# Minibinder substitutions against a Dyella host attachment protein

The target was a host attachment protein from Dyella, possibly a single domain of it.

Target sequence: MNKTVWIVVANRGVARLFQARQPTGPLEELDAFIHPEARLHEQDLVSDRPGRGFDRSGPGSHAEEPDTTMVELETSNFALELSRFLLKGRTDGRFDGLMLIAAPAFLGSLRERLDGPTKGRIMLEVAKNLVHLDAASVRSYLPDRLYSAVAG

Starting binder: SANEEIILEQLLILNAMLGGRERRMRELYERYKENPMPVDEVERELKEIAKRFPRAFRRFAKLFFAMLREIKEREERERQ

All structures and binding outcomes here were predicted by computation, and none was measured.

## Helix 4 and the target's strands

The first mutant, L12Q/M67L, scored above the starting binder and became the incumbent, the design on which further substitutions were made. On binder helix 1, Q12 rested against target H132 as leucine had, although binder I13 lost its contact there. On helix 4, L67 took over methionine's packing against target P36. The contacts did not explain the gain, and neither substitution was tested alone.

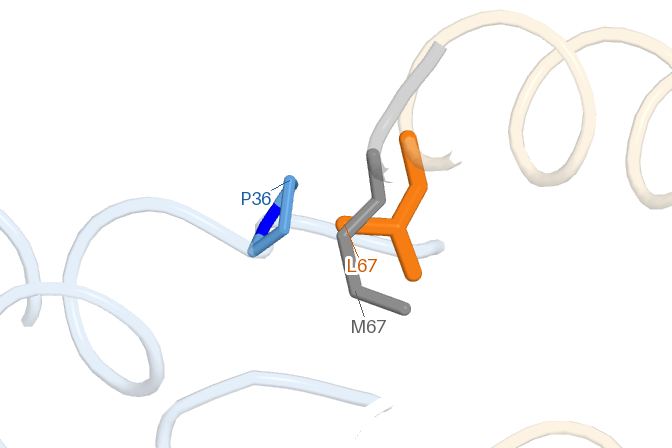
M67L beside target P36, with the old side chain in gray, the new one in orange and the target in blue. Throughout, dashed lines are the polar contacts of just the one model drawn; the text follows the consensus of the predictions, so the two can differ.

F57Y/F60S was disfavored by the calculation and was dropped. Binder F57 had packed against target E29, which the tyrosine only grazed. Binder F60 had covered target A32 and I34, whereas serine offered a hydrogen bond to the A32 backbone, probably a poor exchange for a ring on a nonpolar patch.

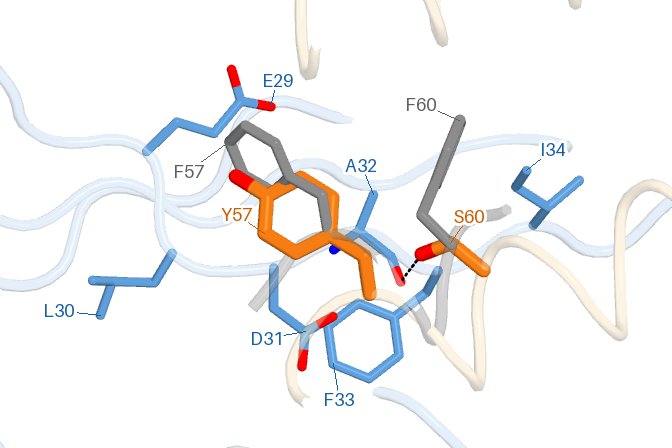
F57Y and F60S with target residues E29 through I34.

M17K/R77E was predicted to be strongly deleterious, and the mutant could not be placed reliably on the target. Binder M17 had lain against target R16, E29 and A32, where lysine may have put an unwelcome charge beside the arginine. Binder R77 had been near the like-charged target R52, but any relief from reversing its charge did not rescue the pair.

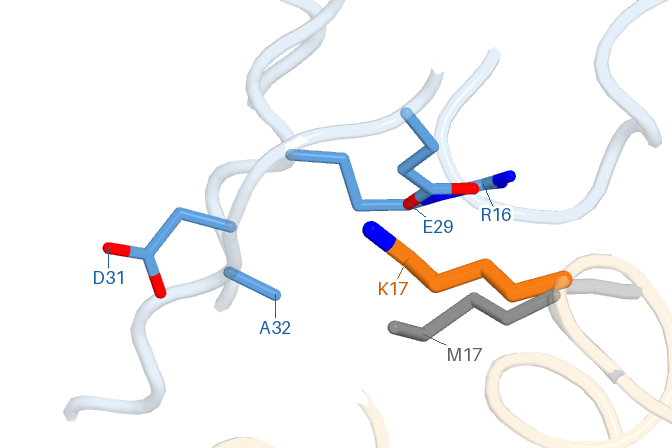
M17K overlaid on the incumbent's pose, with target R16, E29, D31 and A32.

R59Y/R74E scored far below the incumbent. Binder R59 had formed a salt bridge with target D31 and leaned on F33, while binder R74 had bridged to target D44 and leaned on L40. No dependable complex emerged, plausibly because helix 4 had lost both positive partners for those aspartates.

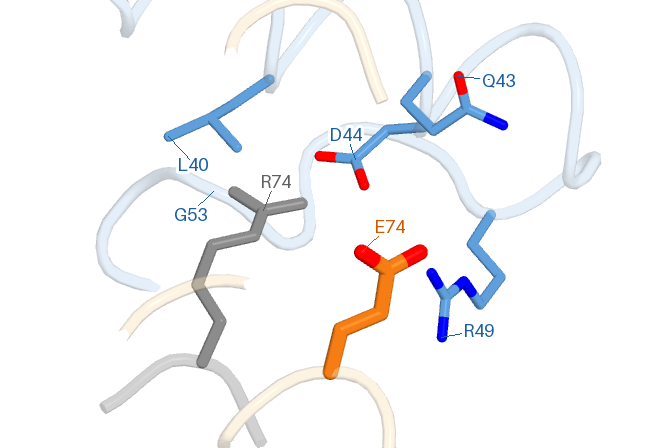
R74E superimposed on the incumbent's pose, with target L40, Q43, D44, R49 and G53.

## Helix 3 and the central nonpolar patch

For R52G, in binder helix 3, the predicted effect was strongly negative. This arginine had made no lasting contact with the target, yet the mutant's binding mode was uncertain. Glycine may have destabilized the helix, but the interface contacts offered no explanation.

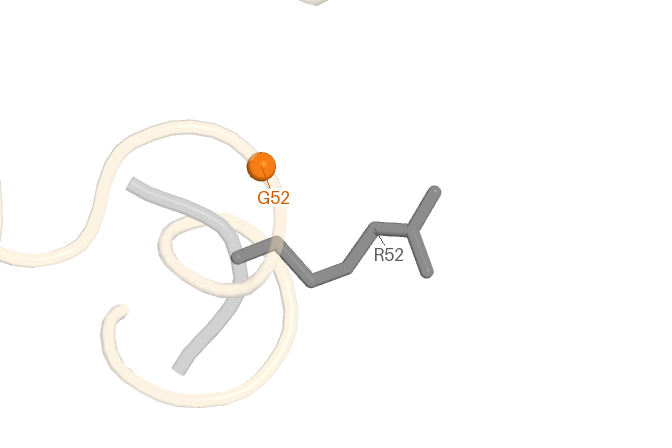
Binder R52G laid onto the incumbent's pose, with no target residue near enough to draw.

With I6V/F60L, predicted binding was greatly reduced. Binder I6, on helix 1, had packed against target R39 and Q43, which the shorter valine scarcely reached. L60 kept target A32 but lost I34, and binder F57 came away from target E29. Both replacements were hydrophobic, suggesting that size and shape mattered at one or both sites.

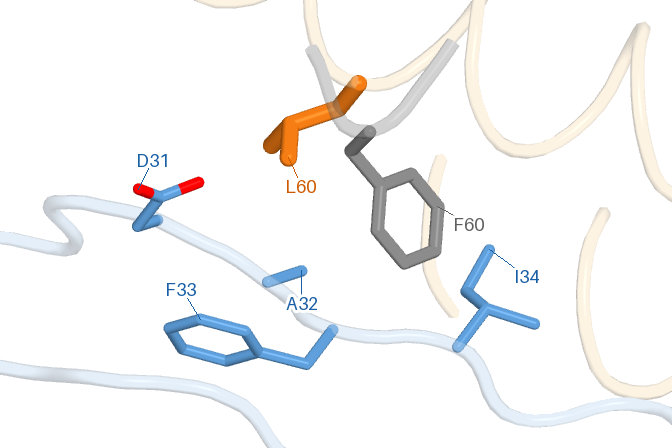
F60L with target D31, A32, F33 and I34.

L63G/E78D scored far above the incumbent and replaced it. On helix 4, G63 hardly touched target I34, where leucine had packed, and D78 lacked the salt bridge that glutamate had made with target R49. New packing appeared elsewhere: binder Q10 on target I34, binder A56 on target L30, and binder F60 on target V14. Removing the leucine may have let both helices settle closer, though neither substitution was isolated.

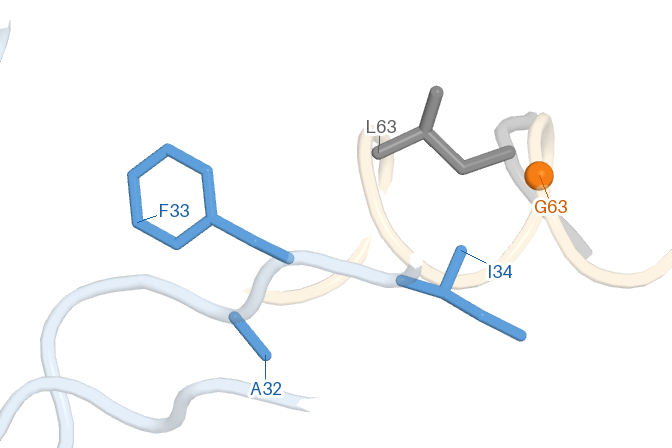
L63G with target A32, F33 and I34.

## The target's helical face and binder helix 1

R74E, this time alone, was predicted to be deleterious. The arginine's packing on target L40 and its salt bridge with D44 were lost, leaving a glutamate near that aspartate and probably repelled by it. The penalty was milder than for R59Y/R74E, hinting that R59Y had also hurt, although the incumbent had changed in between.

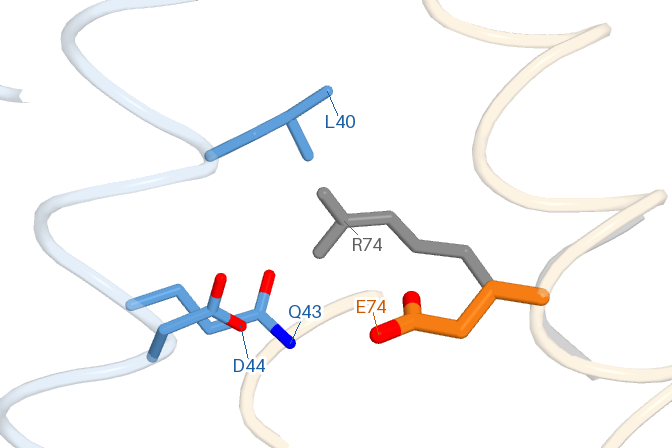
R74E with target L40, Q43 and D44.

The calculation strongly disfavored E9W/A16Y. On helix 1, E9 had formed a salt bridge with target R39, and A16 had sat against target L133. With two bulky aromatics there, the binder had no trustworthy placement. The lost charge pair, crowding at the target loop, or both could have been responsible.

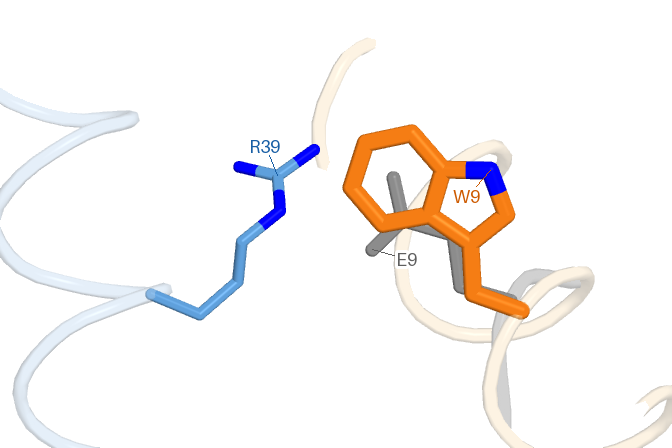
E9W overlaid on the incumbent's pose, beside target R39.

I13K/F60D had a large negative predicted effect. Binder I13 had packed against target V14 and V131, and binder F60 against target V14, A32 and I34. The mutant gave no reliable complex, consistent with the cost of stripping water from charged groups to bury them on a nonpolar surface.

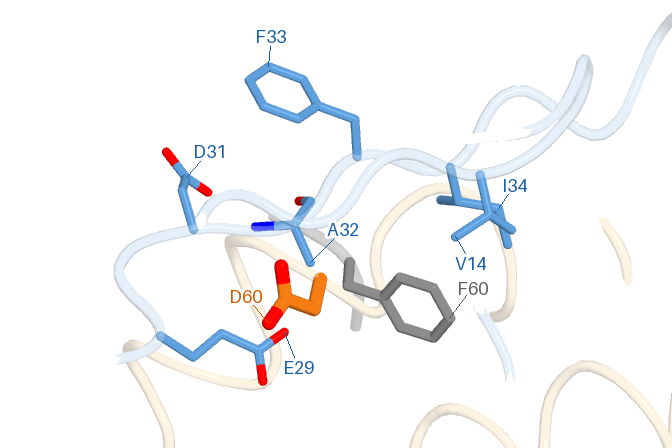
F60D laid onto the incumbent's pose, with target residues including V14, A32 and I34.

Q10M was predicted to be neutral, so the incumbent kept its glutamine. Methionine preserved the contact with target I34 and added V14, while binder I6 gained target L40. The position apparently accepted either a polar or a nonpolar flexible side chain, and extra contacts brought no clear advantage.

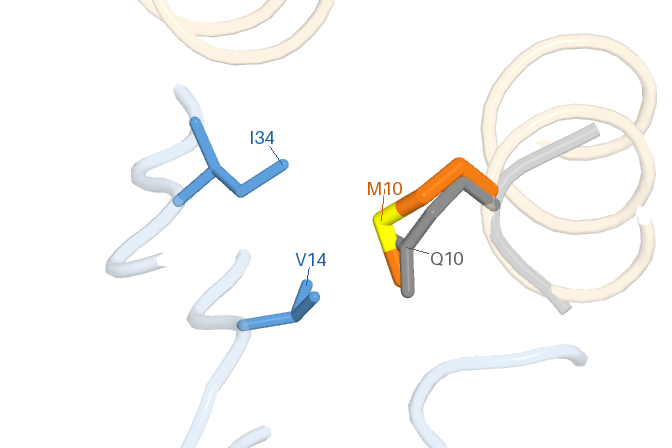
Q10M with target V14 and I34.

E9F scored far below the incumbent. Phenylalanine packed against target R39 and V131 but could not reproduce glutamate's salt bridge with R39, and binder I6 also lost its contact with that arginine. This single substitution suggested that charge pairing was worth more here than added nonpolar surface.

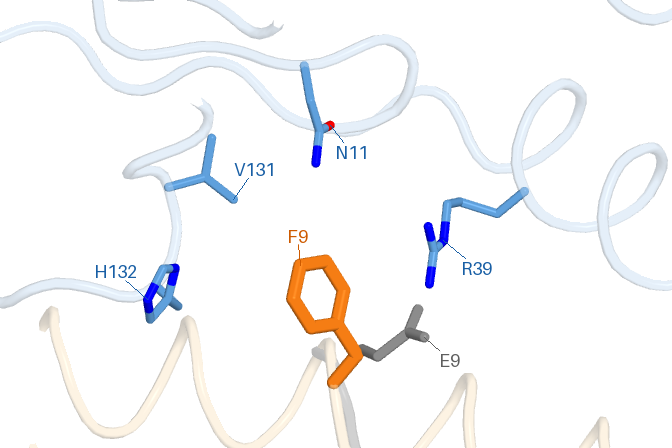
E9F with target N11, R39, V131 and H132.

## The target and binder loops

Predicted binding fell sharply with A16F. Where alanine had touched target L133, the ring spread across H132, L133 and D134. Its binder neighbors shifted: Q12 lost target H132, I13 traded target V131 for R16, and M17 lost R16. Binder E70 gained target L40, but the bulky ring seemed to have pushed helix 1 out of its seat.

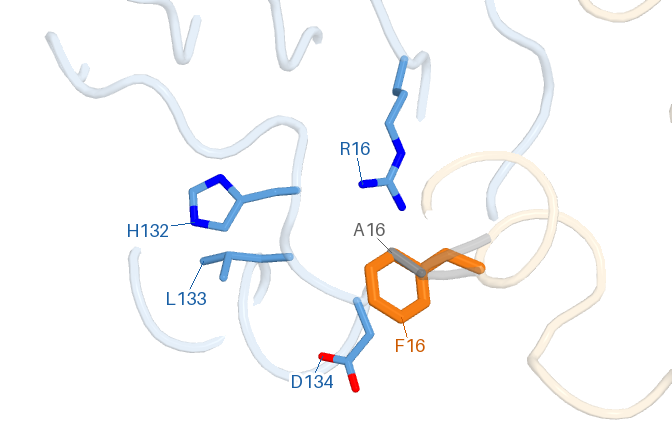
A16F with target R16, H132, L133 and D134.

E22D was favored by the calculation and was carried forward in the new incumbent. The residue lay in a binder loop, and neither glutamate nor aspartate made a persistent target contact. Aspartate often suits turns, so an effect on the binder's own shape was possible, but the contacts did not account for the result.

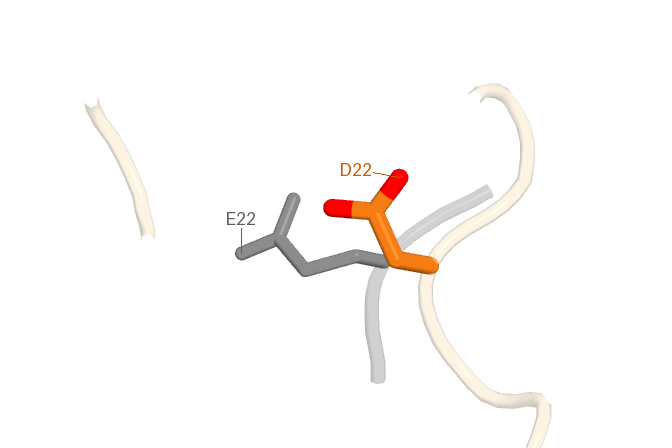
Binder E22D, with no target residue close enough to show.

## The salt bridges and their neighbors

I6W/R59F was predicted to be strongly deleterious. Binder I6 had touched target R39, L40 and Q43, of which tryptophan retained only R39. F59 stayed on target F33 but gave up the salt bridge with D31. Binder A2 and Q10 also lost target Q43 and I34, respectively, and the bridge from binder E9 to target R39 broke, suggesting that helix 1 had been displaced.

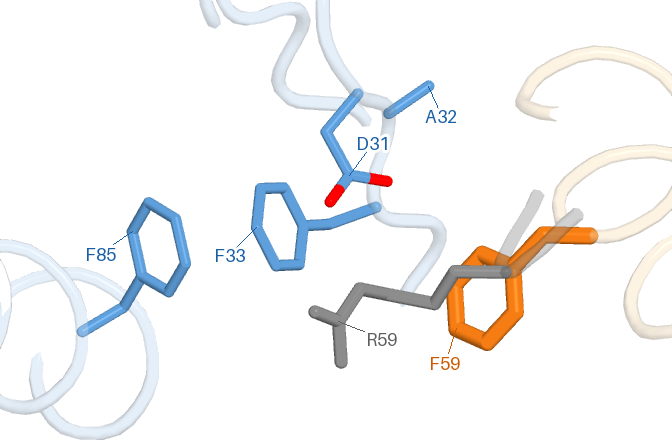
R59F with target D31, A32, F33 and F85.

For E9D/F57K, predicted binding was much reduced. D9 kept the negative charge but, instead of pairing with target R39, packed against and hydrogen-bonded to target H132. K57 only brushed target E29, where phenylalanine had packed. Aspartate may have been too short for the bridge, though its effect could not be separated from the loss of the ring.

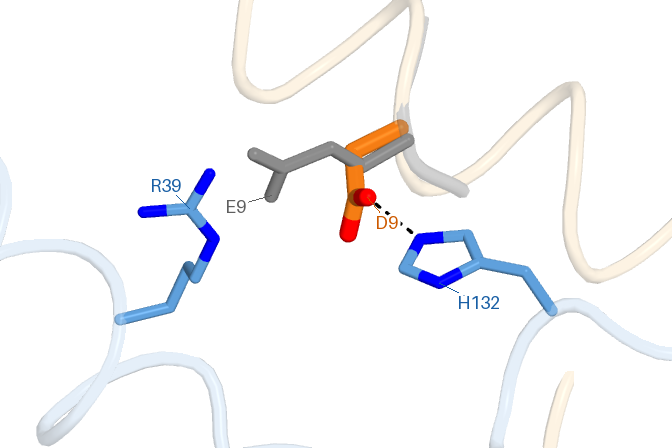
E9D with target R39 and H132.

F57G/R74H was heavily disfavored by the calculation. Neither new residue held on to the target, so position 57 lost target E29 and position 74 lost target L40 and D44. Binder R55 and A56 now met target D31, and binder E70 met target L40. Meanwhile, binder Q10 left target I34, binder M17 left target R16, and binder F60 lost a backbone hydrogen bond to target A32. Helix 4 appeared to have slipped.

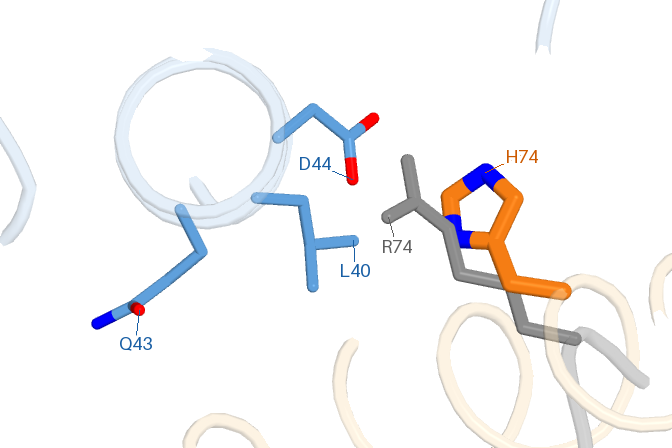
R74H with target L40, Q43 and D44.

M17Y/R74K scored far below the incumbent. Unlike methionine, Y17 missed target R16 and lay along E29 through A32. K74 kept the salt bridge with target D44 but not the packing on L40, which binder E70 picked up. Binder A56 and F57 lost target L30 and E29, respectively, and the backbone bond from binder F60 to target A32 disappeared. The tyrosine may have crowded helix 4 off the strand, though lysine could have contributed.

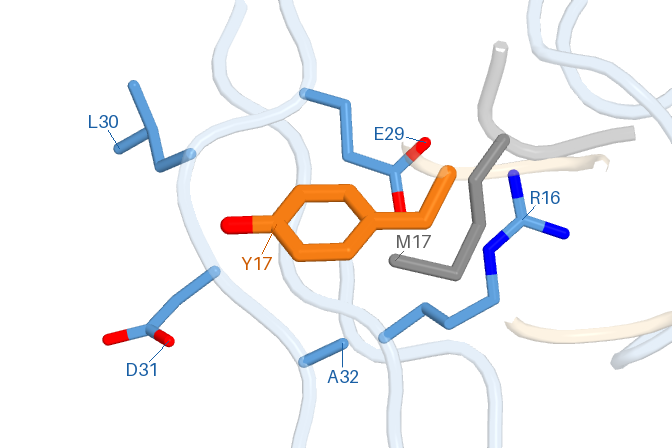
M17Y with target R16 and E29 through A32.

## The whole interface

The best design overall carried L12Q/E22D/L63G/M67L/E78D. It scored far above the starting binder, and its interface was predicted with confidence.

Final binder: SANEEIILEQLQILNAMLGGRDRRMRELYERYKENPMPVDEVERELKEIAKRFPRAFRRFAKGFFALLREIKEREERDRQ

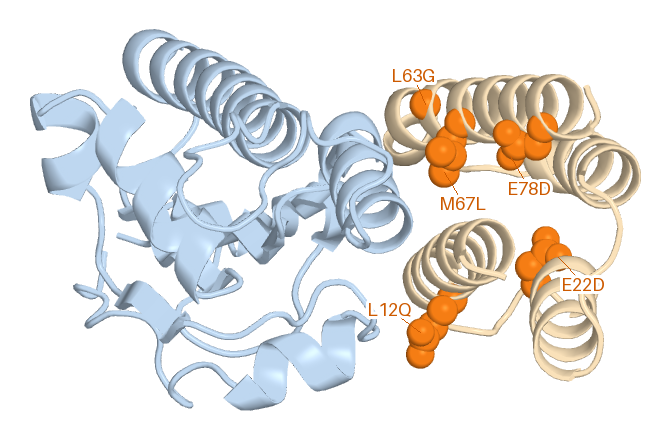
The final complex, with the target in pale blue, the binder in pale orange and side chains that differ from the start as orange spheres.

The predictions favored a closely fitted nonpolar center: binder F60 on target V14, A32 and I34, binder I13 on target V14 and V131, and flexible binder M17 across target R16, E29 and A32. Binder I6, F57 and L67 extended this packing. Evidence for these positions came from paired substitutions, so their individual weights remained uncertain.

Around that center, the calculation favored salt bridges from binder E9, R59 and R74 to target R39, D31 and D44, respectively. Single substitutions supported E9 and R74, and even the charge-preserving replacements at those sites appeared only in disfavored pairs.

Small alanine was preferred at binder position 16, as was glycine at 63 when accompanied by D78. Position 10 accepted glutamine or methionine. Away from the interface, aspartate was favored at 22 and arginine over glycine at 52. The predictions argued against charges in the nonpolar center, loss of the three salt bridges, and aromatic bulk at binder positions 6, 9, 16 and 17, even where a larger side chain touched more of the target.